The binder, a nanobody, covers a surface of a Megasphaera flavodoxin domain protein where a strand, nearby helices and loops offer a mix of hydrophobic side chains, charges and exposed backbone.

Target sequence: MKSIVLYSSFTGRTKAVAEAVASGLPQGTPCVSVEHIPDDIDSYDCVFFGCWVHDGVADEGSQQVLGKLHNKHIAVFATMAEDPFSDEASKSLHNAIEILPPGSRVDGTYITIVQSKEHFMDMITETPHDMDLSGARLFAENTFSRILAA

Starting nanobody: QVQLVESGGGLVQAGDSLRLACAASGITFDNALMGWFRQAPGKEREYIARINTDGSSTYYADSVKGRYTISRDNAKNTAYLQMNSLKPEDTANYYCAAIPLGSGFTRSDPLLYWGQGTQVTVSS

Here is the predicted structure of the unmutated complex.
């Protein structure tokens, strides 16, 4: 089972979550920006794709890449300024999944939690200390184990 | 199959307290986000509270902040909503909701699951 973590990040928050996701995968799993996708991307069995979402859509870097992924197993994780129970969060993640090629299997999804609206300045900085990174690692471990059991 | 079953609703007087419970099955509960919503007759559904997987982070809408407390017991697969200082305007059908994390699914699977609701009526 050969895995890679790809991420599209603007403020560094998606990168921090992507690194936590990679920490829940086998040692040596690459964690790379969508700007440095390896030429052999199609050789990977599993892609964990991280995007930043807002306004009902994934970020532009993610939109350009998601539609080209043909890998057997896809997992999608998202960072956002909005609460995961908001209509915007659900719409944005769903719309990101719909960019994937027809027939793609999505083996897991994860949404990063921002601790509190009172920490608005923390949300707009590149400090990831208010993000649930342990949840991201657990998501990766559980998703990978389920893929292996299949 | 995912099931969320709310309980603890009823008729109470203004100023009373009430505790709602949401029992979950068919999901990995300790890896799910839990939330509470309410809907008064003729009104849009209102998002009122959320708790993360281990209870370390919560959210409350301004309309309930300071009066309501969300909690969870992962050993019992149950989320709770403690409602204090109830007012007639808190009268609504209360729903728990879940976002399971790390689940395999198809594009047609829901990202958000709902309970059937429990009625809370607060008389003046």
């Amino acid at each position: 089972m050969k895995s890679i973590v790809l991420y599209s990040s603007f403020t560094g928050r998606t990168k921090a979550v992507a690194e936590a996701v990679a920490s829940g995968l086998p040692q040596g799993t690459p964690c790379v920006s969508v700007e440095h996708i390896p030429d052999d991307i199609d050789s990977y069995d599993c892609v964990f794709f991280g995007c930043w979402v807002h306004d009902g859509v994934a970020d532009e870097g993610s939109q350009q890449v998601l539609g080209k992924l043909h890998n057997k197993h896809i997992a999608v994780f998202a960072t956002m300024a909005e609460d995961p129970f908001s209509d915007e969060a659900s719409k944005s993640l769903h719309n990101a999944i719909e960019i994937l090629p027809p027939g793609s299997r999505v083996d897991g999804t994860y949404i990063t939690i921002v601790q509190s609206k009172e920490h608005f300045m923390d949300m707009i900085t590149e400090t990831p200390h208010d993000m649930d990174l342990s949840g991201a690692r657990l998501f990766a471990e559980n998703t990978f184990s389920r893929i292996l059991a299949a | 199959q995912v099931q969320l079953v709310e309980s603890g609703g009823g008729l109470v007087q203004a100023g009373d307290s009430l505790r709602l419970a949401c029992a979950a099955s068919g999901i990995t509960f300790d890896n799910a986000l839990m939330g509470w919503f309410r809907q008064a007759p003729g009104k849009e559904r209102e998002y009122i509270a959320r708790i993360n997987t281990d209870g370390s982070s919560t959210y409350y809408a301004d309309s309930v902040k300071g009066r309501y407390t969300i909690s969870r017991d992962n050993a019992k697969n149950t989320a709770y909503l403690q409602m204090n200082s109830l007012k007639p305007e808190d009268t609504a059908n209360y729903y728990c909701a879940a976002i399971p994390l790390g689940s395999g699914f198809t594009r047609s699977d829901p990202l958000l699951y709902w309970g059937q609701g429990t009625q809370v009526t607060v008389s003046s």

Residues are numbered sequentially along each chain, not by an antibody scheme. All structures and outcomes here are computed rather than measured, and real binding may differ. Each variant is compared with the parent sequence, the best design up to that point.

## Ala97Ile and Leu111Gln

What happens when CDR3 takes both Ala97Ile and Leu111Gln?

The pair is computed to be unfavorable and is dropped. In the parent sequence, Ala97 rests against target Phe85 and Leu111 against target Leu93. The variant cannot be placed reliably, so its contacts are unknown. Isoleucine may crowd the ring, or polar glutamine may suit a leucine neighbor poorly.

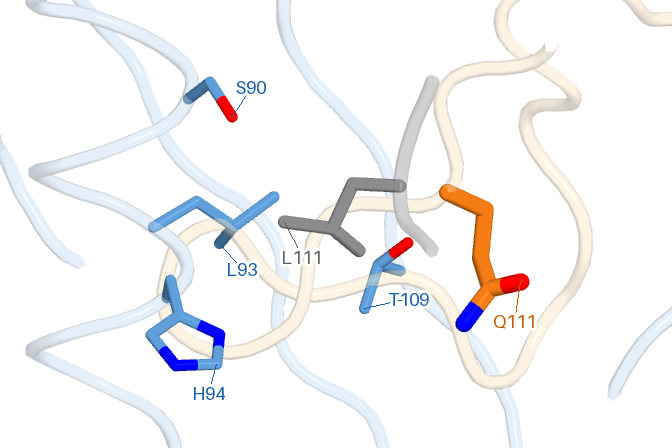
Leu111Gln is laid onto the parent pose near target Leu93 and His94, with the old side chain gray, the new one orange and target residues blue. Throughout, dashed lines are the polar contacts of just the one model drawn; a bond that most other predictions lack is treated as absent in the text.

## Gly35Arg

How does Gly35Arg in CDR1 fare?

It comes out behind in the prediction, so glycine stays. Gly35 only grazes target Phe85, and with arginine the model finds no dependable binding arrangement. A long, charged side chain probably lacks room beside that ring.

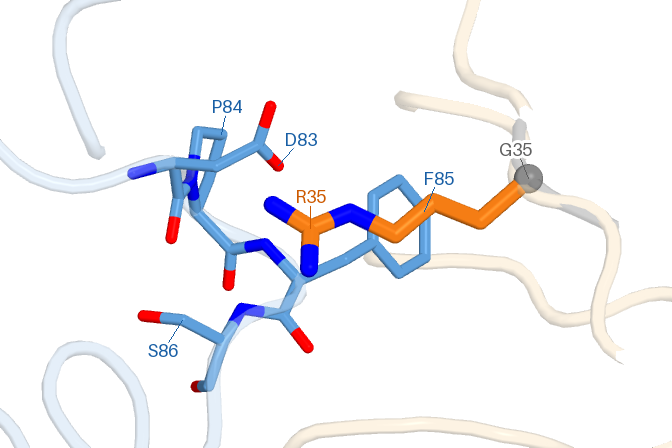
Gly35Arg is overlaid on the parent pose beside target Asp83, Pro84 and Phe85.

## Tyr59Asp and Phe105Leu

What follows from replacing two aromatics, through Tyr59Asp in CDR2 and Phe105Leu in CDR3?

The result is a predicted loss, and neither is kept. Binder Tyr59 originally lies against target Lys117, and Phe105 against target Ile97, Val106 and Thr109. The variant's position is uncertain. Both replacements offer less packing surface, but either could be responsible.

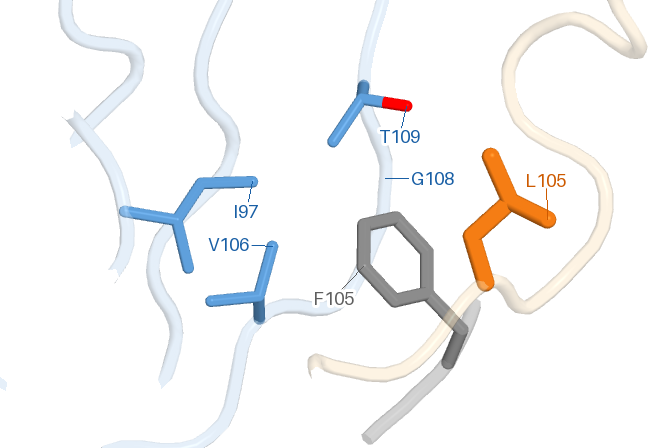
Phe105Leu is shown with target Ile97, Val106 and Thr109.

## Thr53Lys

What does adding a positive charge to CDR2 with Thr53Lys do?

It is predicted to weaken binding and is discarded. Thr53 brushes target Asp132, so lysine might seem able to form a salt bridge, yet no trustworthy complex emerges. Its length may be hard to accommodate; a nearby opposite charge does not guarantee a pairing.

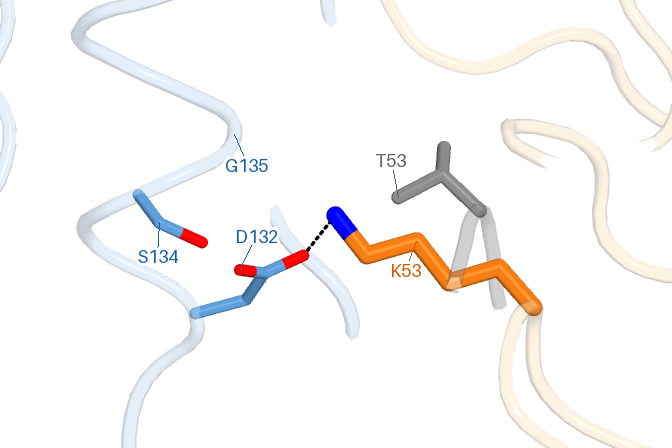
Thr53Lys appears near target Asp132, Ser134 and Gly135.

## Gly104Ala and Phe105Arg

How does CDR3 respond to Gly104Ala with Phe105Arg?

The prediction is essentially level, and the parent sequence stands. Like the glycine, Ala104 only skims the target. Binder Arg105 gives up the ring's packing against target Ile97, Val106 and Thr109 but forms a backbone-to-backbone hydrogen bond with Val106, which may compensate.

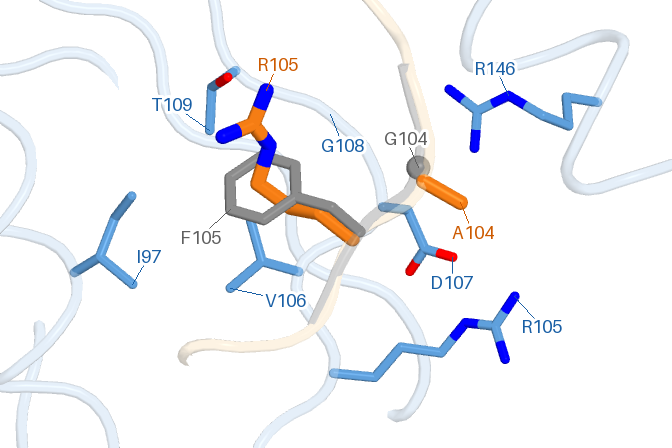
Gly104Ala and Phe105Arg are drawn with target Ile97, Val106, Asp107, Thr109 and Arg146.

## Ala98Leu and Phe105Lys

Where do Ala98Leu and Phe105Lys, both in CDR3, leave the design?

This variant underperforms in silico and is set aside. In the parent sequence, Ala98 lightly touches target Phe85, while Phe105 meets the patch around target Ile97. The new contacts cannot be trusted. Since the previous variant tolerates a positive charge at 105, leucine's bulk is a plausible cause, though it is not tested alone.

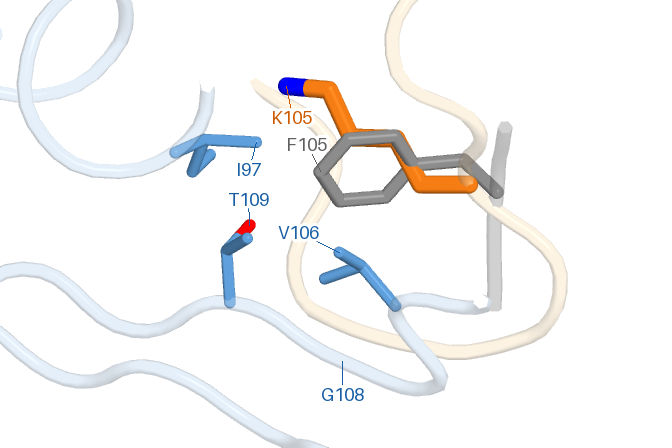
Phe105Lys is shown beside target Ile97, Val106 and Thr109.

## Thr53Ser and Pro100Gly

What comes of two smaller residues, Thr53Ser in CDR2 and Pro100Gly in CDR3?

They bring a large predicted gain, and both enter the parent sequence. Their own contacts are faint: position 53 moves from grazing target Asp132 to grazing Tyr110, and Gly100 brushes target Thr109, whereas proline has no steady partner.

The nanobody as a whole shifts, however. Its Asp30 gains a salt bridge to target Arg146 and a hydrogen bond to Asn142, and its Thr28 also meets Arg146. Binder Asn31, Leu33 and Leu101 leave target Leu138, Ile113 and Tyr110, respectively. A more flexible CDR3 or a smaller residue at 53 may permit this reseating, but neither mutation can be credited alone.

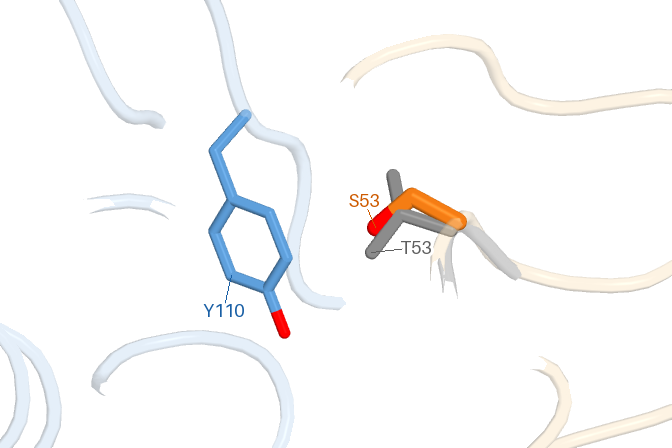
Thr53Ser is shown near target Tyr110, with the old binder laid onto the new pose.

## Asp54Tyr

Does it matter if CDR2 trades an acid for an aromatic through Asp54Tyr?

The mutation is predicted to strengthen binding and is carried forward. Asp54 hydrogen-bonds to the backbone of target Gly135. Tyrosine instead lies across Gly135, Leu138 and Phe139 on that helix and hydrogen-bonds to Asn142. Glycine's lack of a side chain probably lets the ring settle close to the hydrophobic neighbors.

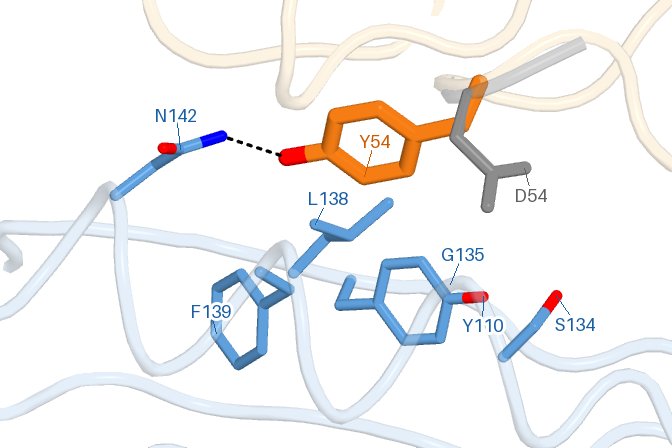
Asp54Tyr is drawn with target Gly135, Leu138, Phe139 and Asn142.

## Phe105Tyr

What does the extra hydroxyl of Phe105Tyr do in CDR3?

It is computed to be about neutral, so phenylalanine remains. Tyrosine keeps the contact with target Val106 but not Ile97, and binder Arg107 loses a hydrogen bond to target His94. Those particular contacts appear dispensable.

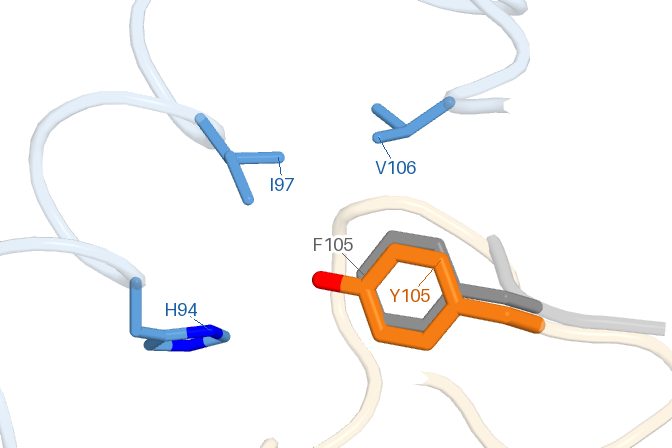
Phe105Tyr appears with target His94, Ile97 and Val106.

## Thr106Val

And if Thr106Val swaps a CDR3 hydroxyl for a methyl group?

The prediction hardly moves, and threonine is retained. Neither residue makes a lasting contact with the target, which likely explains the indifference.

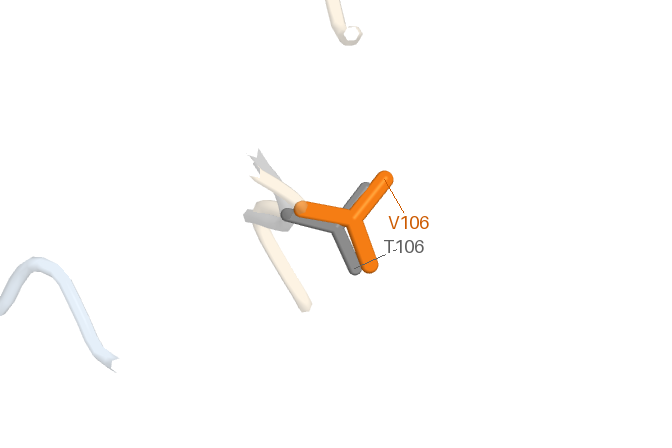
Thr106Val is shown with no target residue close enough to draw.

## Asn31Met and Arg107Ser

How does Asn31Met in CDR1 combine with Arg107Ser in CDR3?

Together they come out behind in the prediction and are not adopted. Asn31 hydrogen-bonds to target Arg146 and the Thr109 backbone; methionine offers only packing, against target Gly108, Phe139 and Arg146. Arg107 bonds to target His94 and the backbone of Glu98 and Leu100, whereas serine bonds to the backbone of Pro101 and Ser104. Binder Thr106 also meets target Gly103, while binder Arg50 leaves target Ile113. The new contacts apparently do not repay the lost ones, though the two mutations' effects cannot be separated.

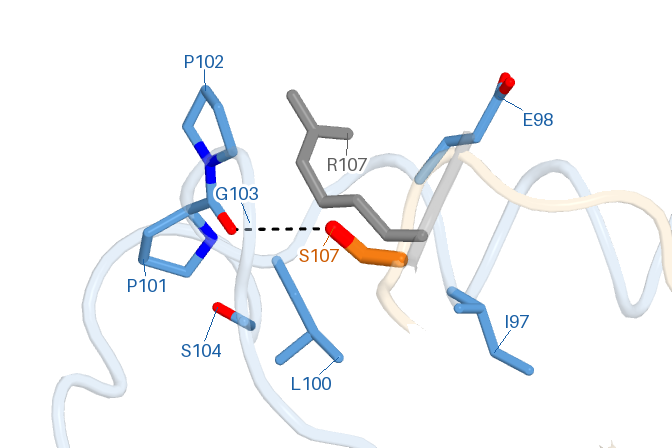
Arg107Ser is drawn with target Ile97, Glu98 and Leu100 through Ser104.

## Arg50Asp

What is the effect of reversing a CDR2 charge with Arg50Asp?

It is computed to be strongly unfavorable, so arginine stays. Arg50 forms a salt bridge with target Asp83 and lies along Pro84, Phe85 and Ile113. The variant has no convincing placement. Aspartate probably forfeits that packing while turning attraction into repulsion.

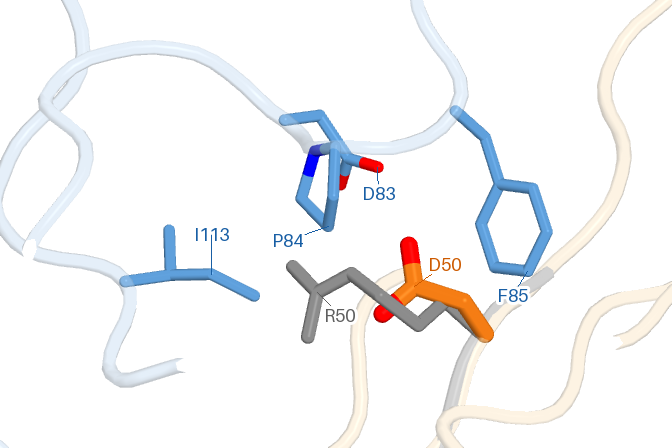
Arg50Asp is overlaid on the parent pose among target Asp83, Pro84, Phe85 and Ile113.

## Met34Leu

Does the hydrophobic exchange Met34Leu in CDR1 alter anything?

The variant roughly ties in silico, leaving the parent sequence unchanged. Both residues only just reach target Phe85, so the interface probably senses little difference.

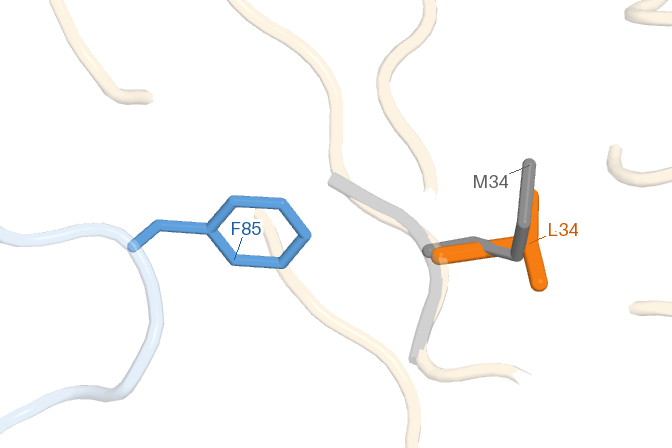
Met34Leu is shown near target Phe85.

## Tyr54Leu

How does an aliphatic side chain compare in CDR2, with Tyr54Leu?

Leucine gives a predicted loss, and tyrosine is kept. Contact with target Gly135 and Leu138 survives, but the Phe139 contact and Asn142 hydrogen bond disappear. Although binder Arg107 picks up target Ile97, hydrophobicity alone seems unable to replace tyrosine's reach and polar tip.

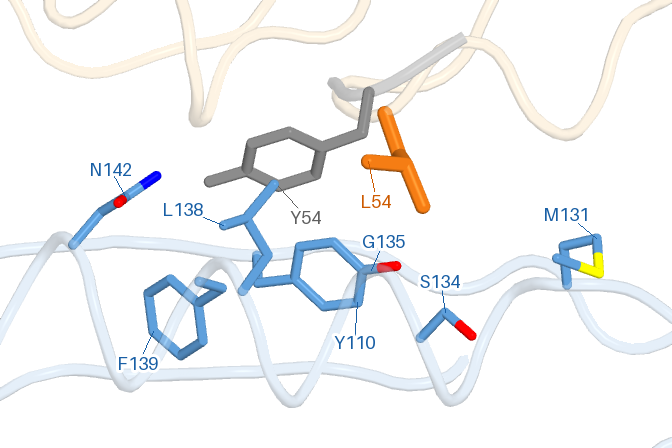
Tyr54Leu appears with target Gly135, Leu138, Phe139 and Asn142.

## Pro110Val

What happens when Pro110Val removes a proline from CDR3?

The variant comes out ahead in the prediction and is adopted. Proline merely grazes target His94, while valine nestles against Leu93, Ile97 and Thr109 and hydrogen-bonds to His94 through its backbone. Binder Phe105 gains contact with target Arg105 and a backbone bond to Val106, and binder Arg107 reaches target Ile97. In exchange, binder Leu101 leaves target Thr109, and binder Arg107 and Asp109 lose their bonds to His94. Valine plausibly helps by covering a hydrophobic patch and supplying the backbone NH that proline lacks.

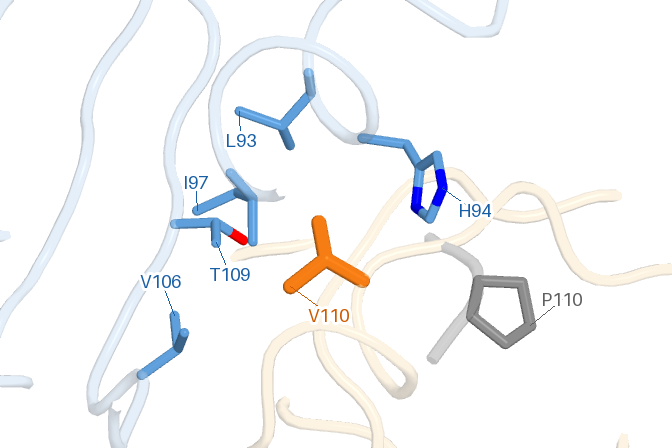
Pro110Val is shown with target Leu93, His94, Ile97 and Thr109, with the old binder laid onto the new pose.

## What the target favors

The best design carries Thr53Ser, Asp54Tyr, Pro100Gly and Pro110Val. It far outperforms the starting nanobody in silico, with a confidently modelled interface.

Final sequence: QVQLVESGGGLVQAGDSLRLACAASGITFDNALMGWFRQAPGKEREYIARINSYGSSTYYADSVKGRYTISRDNAKNTAYLQMNSLKPEDTANYYCAAIGLGSGFTRSDVLLYWGQGTQVTVSS

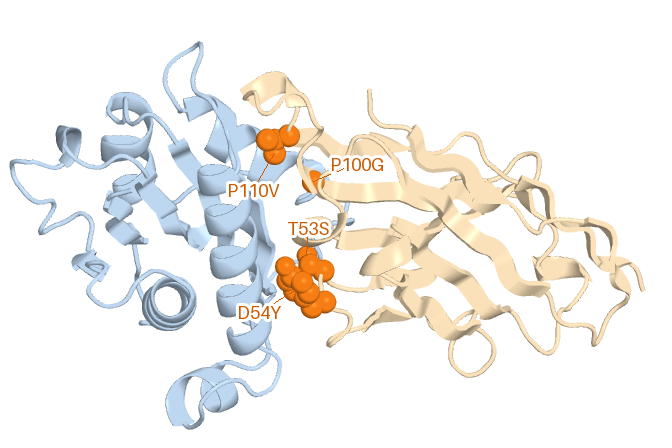
The final complex shows the target in pale blue, the binder in pale orange and the mutated side chains as orange spheres.

The predictions favor hydrophobic and aromatic side chains around target Phe85, supplied by binder Leu33, Phe37, Tyr47, Ala97, Ile99 and Leu112, with arginine at binder position 50 pairing with target Asp83. They favor tyrosine at 54 against the target helix bearing Phe139 and Asn142, and valine at 110 against target Leu93 and Ile97. Binder Asp30, Asn31 and Arg107 supply hydrogen bonds, and the small residues Ser53 and Gly100 are favored as a pair.

Conservative changes at binder positions 34, 105 and 106 make little predicted difference. The predictions argue most strongly against aspartate at 50, and also against long, positive side chains at 35 or 53 and leucine at 54. Extra bulk at 97 or 98 is suspect too, although that evidence comes only from paired mutations.